The target is the molecular chaperone Tir from unclassified Verrucomicrobiota, possibly a single domain of it.

Target sequence: MITDAVQQFCQQYGLSGVSMEEGASLNLIIDSIGTLQLDHKAPHFLIGLSKKVENPYLLNARKILARAHFKEPRIKPLHAQLHDDILGFYFIFEEQEIDPSVLSNALDSLTELMSQVFESL

Starting minibinder sequence: GILEETIEVTVPDPDNNGKLRKVTVTVAYDEDTKEILMAFFDQFLDPELMLKAVAAVKEYLSQ

All structures and effects on binding described here were computed, not measured.

## Round 1: M38A

With M38A, computed binding went up. Met38, on the binder's third strand, had packed against target Ile64, Leu65, Ala68 and Leu78. Alanine only grazed that patch, but binder Phe40 gained contact with target Leu65, and binder Glu48 formed a salt bridge to target Lys41. The smaller side chain may have let the strand settle more comfortably. This design became the reference.

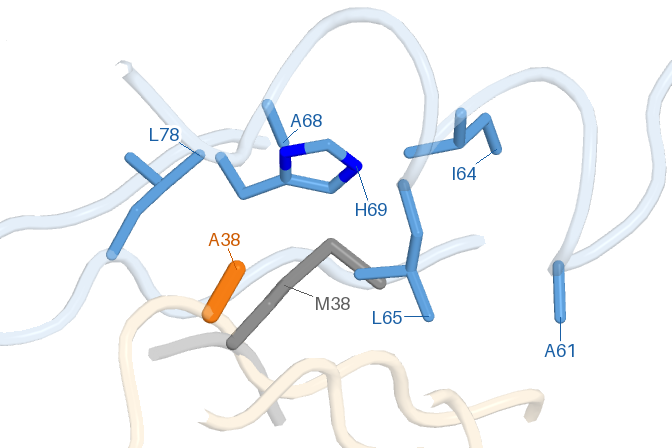
M38A near target Ile64, Leu65, Ala68 and Leu78, with the old side chain gray, the new one orange and target residues blue. Dashes in these pictures mark polar contacts in a single prediction; the discussion ignores those that don't recur across predictions.

## Round 2: E35Y and F41I

The modelled interface deteriorated sharply under E35Y and F41I. The new loop tyrosine only brushed target Lys76 and Pro77. Binder Ile41 kept the backbone hydrogen bonds to target Ala80 and Leu82 but lost phenylalanine's packing on His79, and the Glu48 salt bridge disappeared. Losing the ring may have mattered, though neither mutation was tested alone. The reference stood.

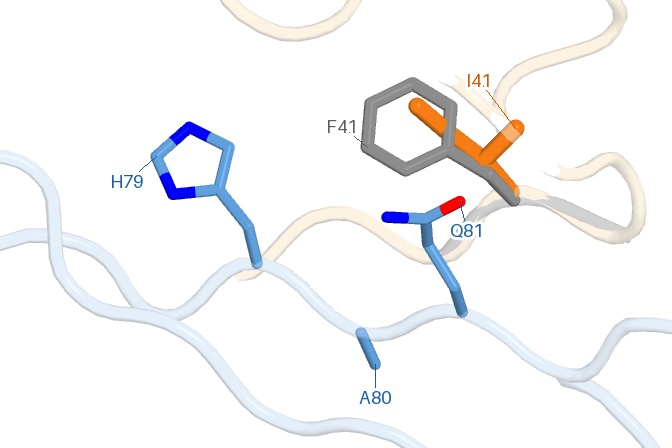
F41I beside target His79, Ala80 and Gln81.

## Round 3: I36K

I36K sent computed binding steeply down and was dropped. Ile36, in the loop before the third strand, had lightly touched target Pro77; the lysine variant could not be placed reliably on the target. So faint a contact hardly explains the loss, but a charge may be poorly tolerated here.

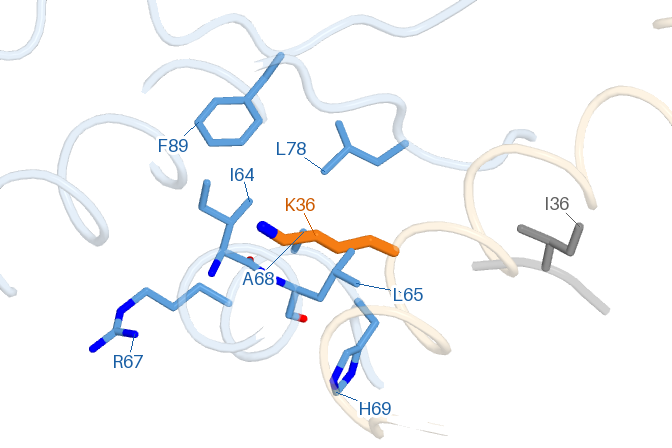
I36K overlaid on the earlier pose, near target Arg67, Ala68, His69 and Leu78.

## Round 4: E4D and E48Q

After E4D and E48Q, computed binding held steady, and the reference was retained. On the binder's first strand, the shorter Asp4 kept only a trace of glutamate's contact with target Leu65. On its helix, neutral Gln48 rested against target Lys41 without a salt bridge, suggesting that the charge pair was dispensable.

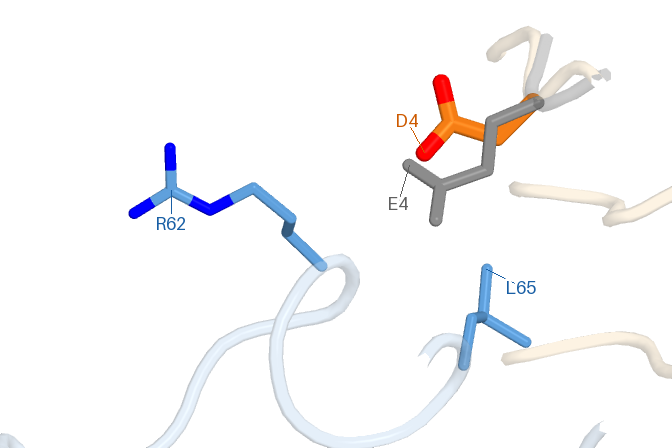
E4D beside target Arg62 and Leu65.

## Round 5: A39S and E48S

Together, A39S and E48S improved the modelled interface. Binder Ser39 preserved the backbone pairing with target Leu78 and Ala80 and added a hydrogen bond to His79, while binder Phe41 and Met50 stopped packing on that histidine. Ser48 gave up the salt bridge, and binder Pro47 regained contact with target Asp39 and Lys41. A small hydroxyl plausibly suits the polar histidine ring, although its contribution was not isolated. Both mutations entered the reference.

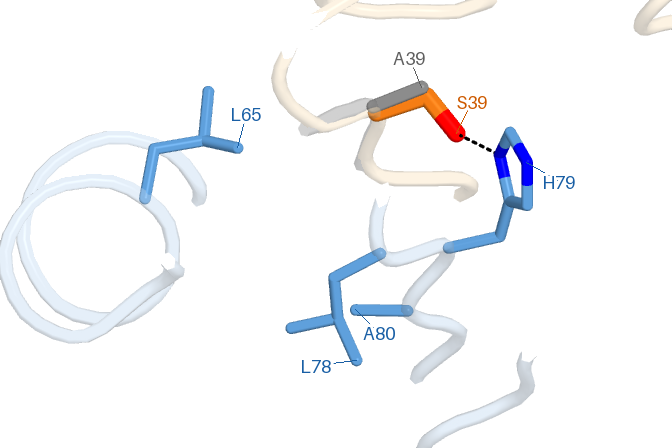
A39S against target Leu78, His79 and Ala80.

## Round 6: D42L, Q43N and M50Y

Combining D42L, Q43N and M50Y brought computed binding far down. In the binder's loop, Leu42 stayed marginal to the interface, while Asn43 gained a backbone hydrogen bond to target Leu82. On the helix, Tyr50 kept methionine's contact with target Tyr90, reached Leu46 and hydrogen-bonded to Gln81. Binder Pro47 left target Lys41, but the mostly richer contacts did not explain the decline. None of these mutations was kept.

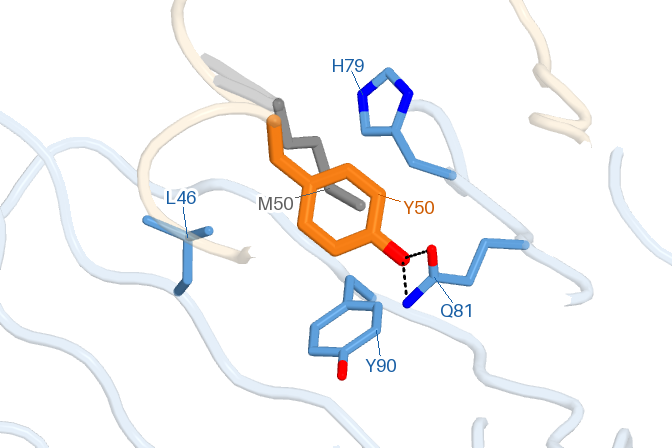
M50Y among target Leu46, His79, Gln81 and Tyr90.

## Round 7: T26P, A38V and F41Q

With T26P, A38V and F41Q, the modelled interface deteriorated severely, leaving no trustworthy pose, and the variant was discarded. Binder Thr26 had packed on target Ala61 and Leu65, Ala38 on Ala68, and Phe41 on Gln81. Proline could have disrupted the second strand, valine crowded the target helix, or glutamine removed useful aromatic surface.

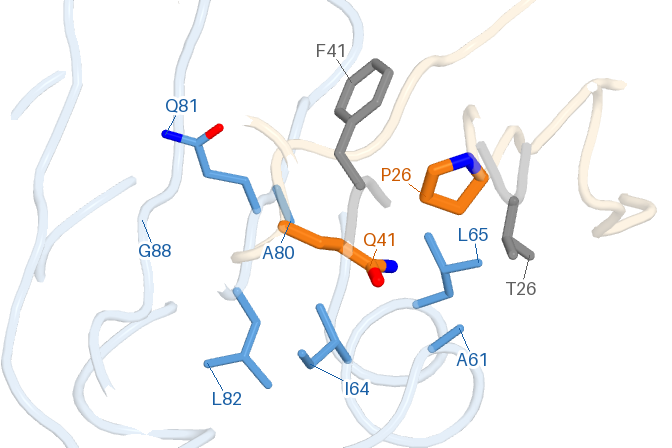
F41Q and T26P overlaid on the earlier pose, near target Ala61, Leu65, Gln81 and Leu82.

## Round 8: I36F

I36F left computed binding essentially unchanged and was not adopted. Phenylalanine kept isoleucine's packing on target Pro77 and extended to His79. Set beside the lysine result, this suggested that binder position 36 preferred a hydrophobic side chain but gained nothing from extra size.

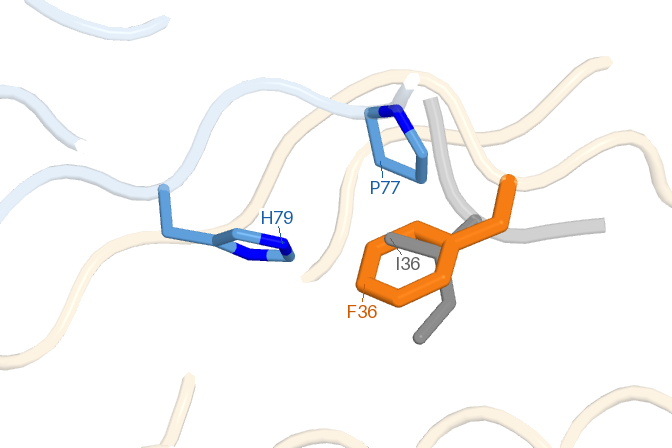
I36F beside target Pro77 and His79.

## Round 9: F40M and S48P

Computed binding fell heavily with F40M and S48P, so the reference stayed. Binder Met40 reached the same target residues as phenylalanine (Ala61, Ile64, Leu65, Ala80 and Leu82), plus Gln81. Binder Pro48 packed on target Lys41 as Pro47 lost that contact. A flexible methionine may have filled the pocket less well than a ring, or consecutive prolines may have distorted the start of the helix.

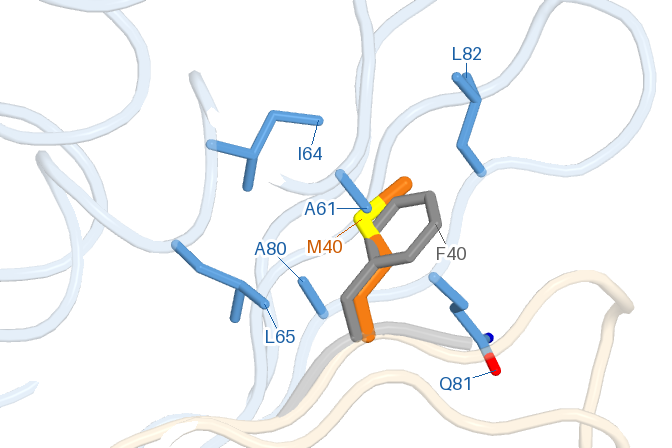
F40M among target Ala61, Ile64, Leu65, Ala80 and Leu82.

## Round 10: L37I

L37I made no appreciable difference to the modelled interface and was set aside. Both leucine and isoleucine paired with target Leu78 through the backbone, which probably explains why this conservative exchange on the third strand mattered little.

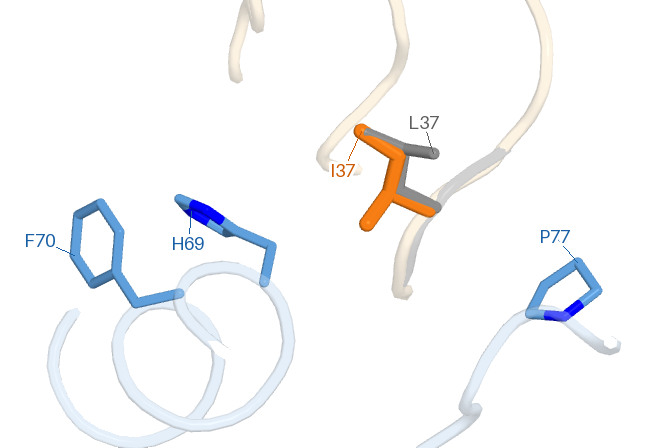
L37I near target His69, Phe70 and Pro77.

## Round 11: A38W and F40I

A38W with F40I caused a large deterioration of the modelled interface. Binder Trp38 lay against target Arg62, Leu65 and Leu78 instead of Ala68. Ile40 lost phenylalanine's reach to target Ile64, Ala80 and Leu82, and binder Thr26 left the target helix. Bulk at 38 may have pushed the sheet away while isoleucine underfilled the pocket. Neither mutation was retained.

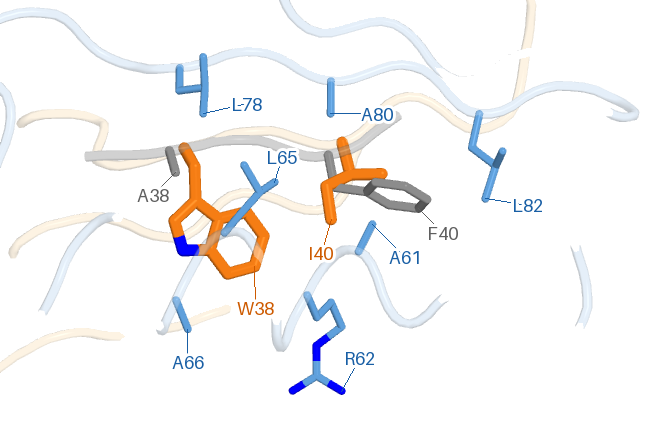
F40I and A38W near target Ala61, Arg62, Leu65, Leu78 and Leu82.

## Round 12: D42N

Under D42N, computed binding stayed level, as did the reference. Aspartate and asparagine alike only skimmed target Leu82, so the charge at this binder loop position appeared unimportant.

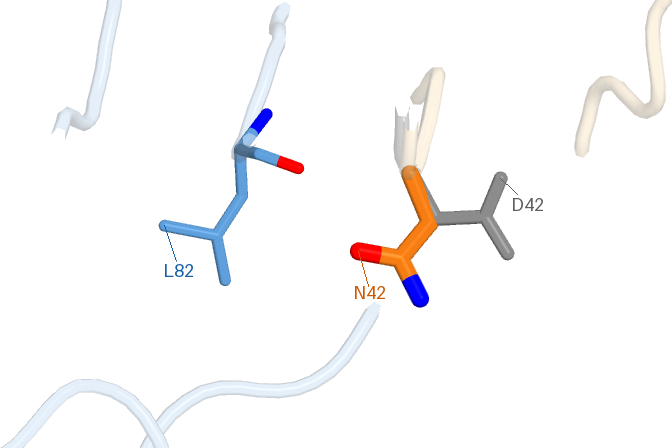
D42N beside target Leu82.

## Round 13: L45E

L45E lowered computed binding and was not carried forward. The binder loop lost its backbone hydrogen bond to target Gln81, and binder Ile36 and Pro47 lost contact with target Pro77 and Lys41, respectively. Since glutamate can make the same backbone bond, leucine's side chain probably helped hold the loop in position.

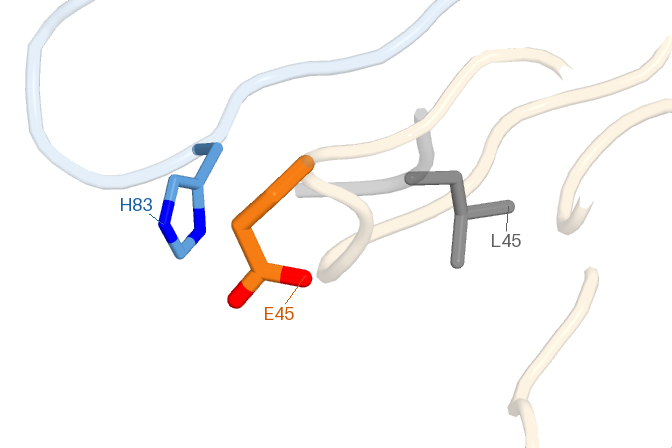
L45E near target His83, with the old binder overlaid on the new pose.

## Round 14: L37Y, F41W and Q43L

The combination of L37Y, F41W and Q43L drove computed binding far down, with no dependable pose. Binder Leu37 and Phe41 had paired with the target strand at Leu78, Ala80 and Leu82, with Gln43 lying loosely near Gln81 to His83. Larger rings may have disturbed that pairing, but the cause remained unresolved. The reference was unchanged.

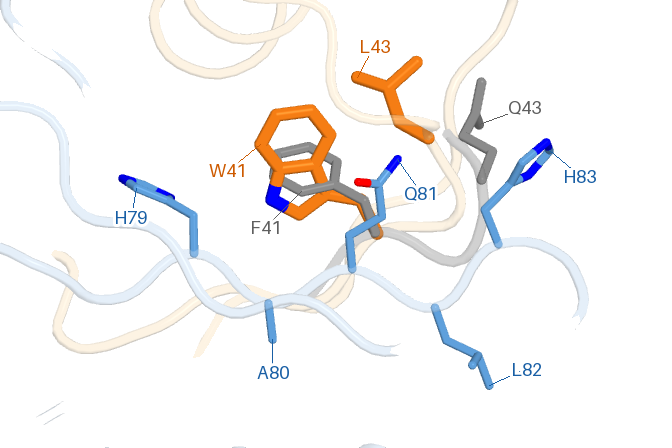
F41W and Q43L along target His79 to His83.

## Round 15: E4D, D42N and L45E

When E4D, D42N and L45E were combined, the modelled interface deteriorated greatly, and the set was dropped. Binder Asp4 lost contact with target Leu65, and Asn42 remained peripheral. Glu45 moved onto target His83, while binder Phe44 shifted from His83 to Gln81. Binder Asp46 approached target Asp39, an unfavorable pairing of like charges. This rearrangement supported the inference that Leu45 organized the loop.

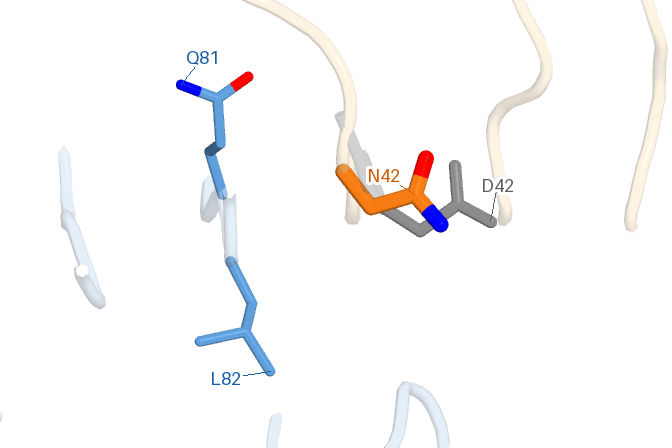
D42N beside target Gln81 and Leu82.

## Round 16: E4A and S39A

E4A and S39A took computed binding sharply down and were not kept. Binder Ala4 no longer reached target Leu65. Ala39 retained its backbone pairing but lost the hydrogen bond to target His79, and the surrounding contact changes of round 5 reversed. This strengthened the case for serine, though E4A may have contributed.

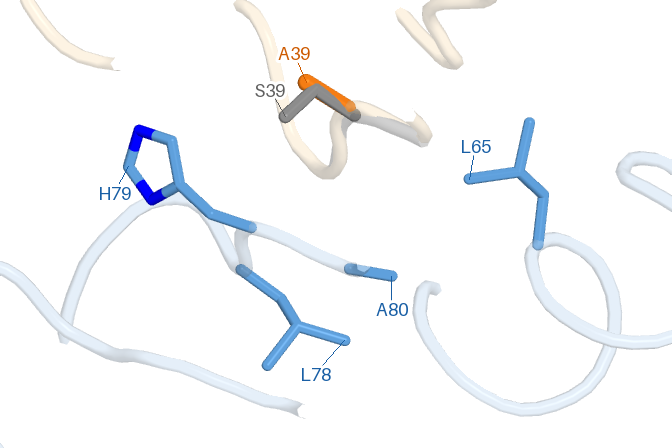
S39A against target Leu78, His79 and Ala80.

## Round 17: I2R

With I2R, the modelled interface was about as good as before, and the reference stood. Binder Ile2 had made no persistent target contact, whereas arginine hydrogen-bonded to target His69 and the backbone of Leu65. The cost of desolvating and ordering a long, charged side chain may have offset those bonds.

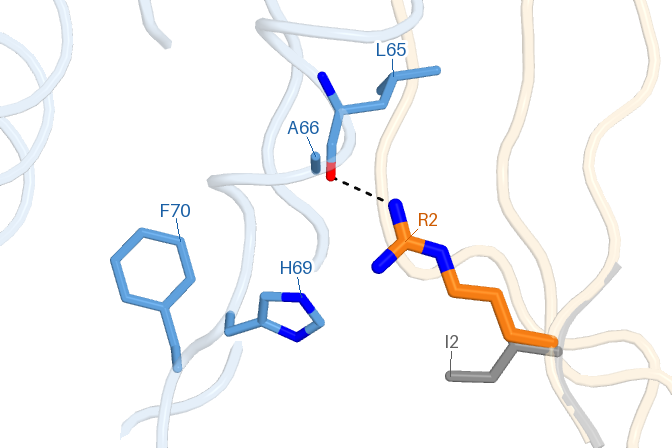
I2R near target Leu65, Ala66, His69 and Phe70.

## Round 18: E4I, D46T and L51I

Computed binding went up with E4I, D46T and L51I, and all were kept. Binder Ile4 only lightly touched target Arg62 and Leu65, while Thr46, like aspartate, made no lasting contact. Ile51 packed on target Lys41, His44 and Ile92 as leucine had. The contacts offered no clear explanation; isoleucine may have stabilized the first strand, or threonine may have eased repulsion from target Asp39.

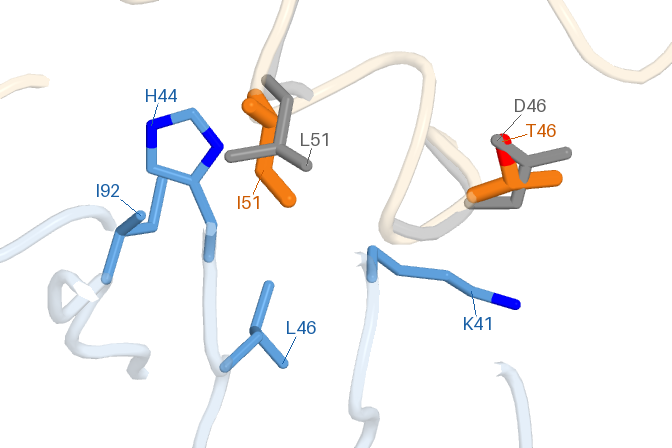
L51I and D46T near target Lys41, His44, Leu46 and Ile92.

## The best design and what the target wants

The round 18 design was the best overall. It carried E4I, M38A, A39S, D46T, E48S and L51I, with a confidently modelled interface and computed binding far above that of the start.

Final sequence: GILIETIEVTVPDPDNNGKLRKVTVTVAYDEDTKEILASFFDQFLTPSLMIKAVAAVKEYLSQ

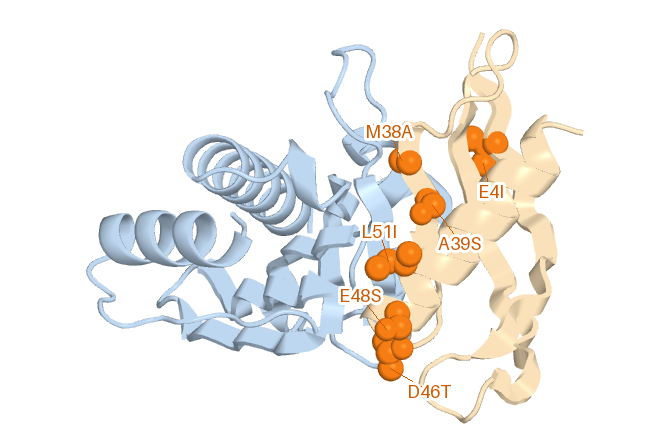
The final complex, with the target pale blue, the binder pale orange and side chains that differ from the start as orange spheres.

The predictions favored a binder strand, residues 37 to 41, paired through its backbone with target Leu78, Ala80 and Leu82. Along it, they favored small Ala38 against the target helix, Ser39 hydrogen-bonded to target His79, and Phe40 in the hydrophobic pocket of target Ala61, Ile64, Leu65, Ala80 and Leu82. Every replacement of binder Phe40 or Phe41 fared badly, though always alongside other mutations.

Around that strand, the models favored a hydrophobic residue at 36 near target Pro77 and leucine at 45 in the loop. Binder Thr26 rested on the target helix, while Pro47, Met50, Ile51 and Val54 covered the target sheet around Lys41, Tyr90 and Ile92. A salt bridge from position 48 appeared unnecessary.

The predictions argued against lysine at 36, glutamate at 45 and bulk at 38, and less conclusively against proline at 26 or 48. Extra contacts alone, as with Phe36 and Arg2, did not raise computed binding.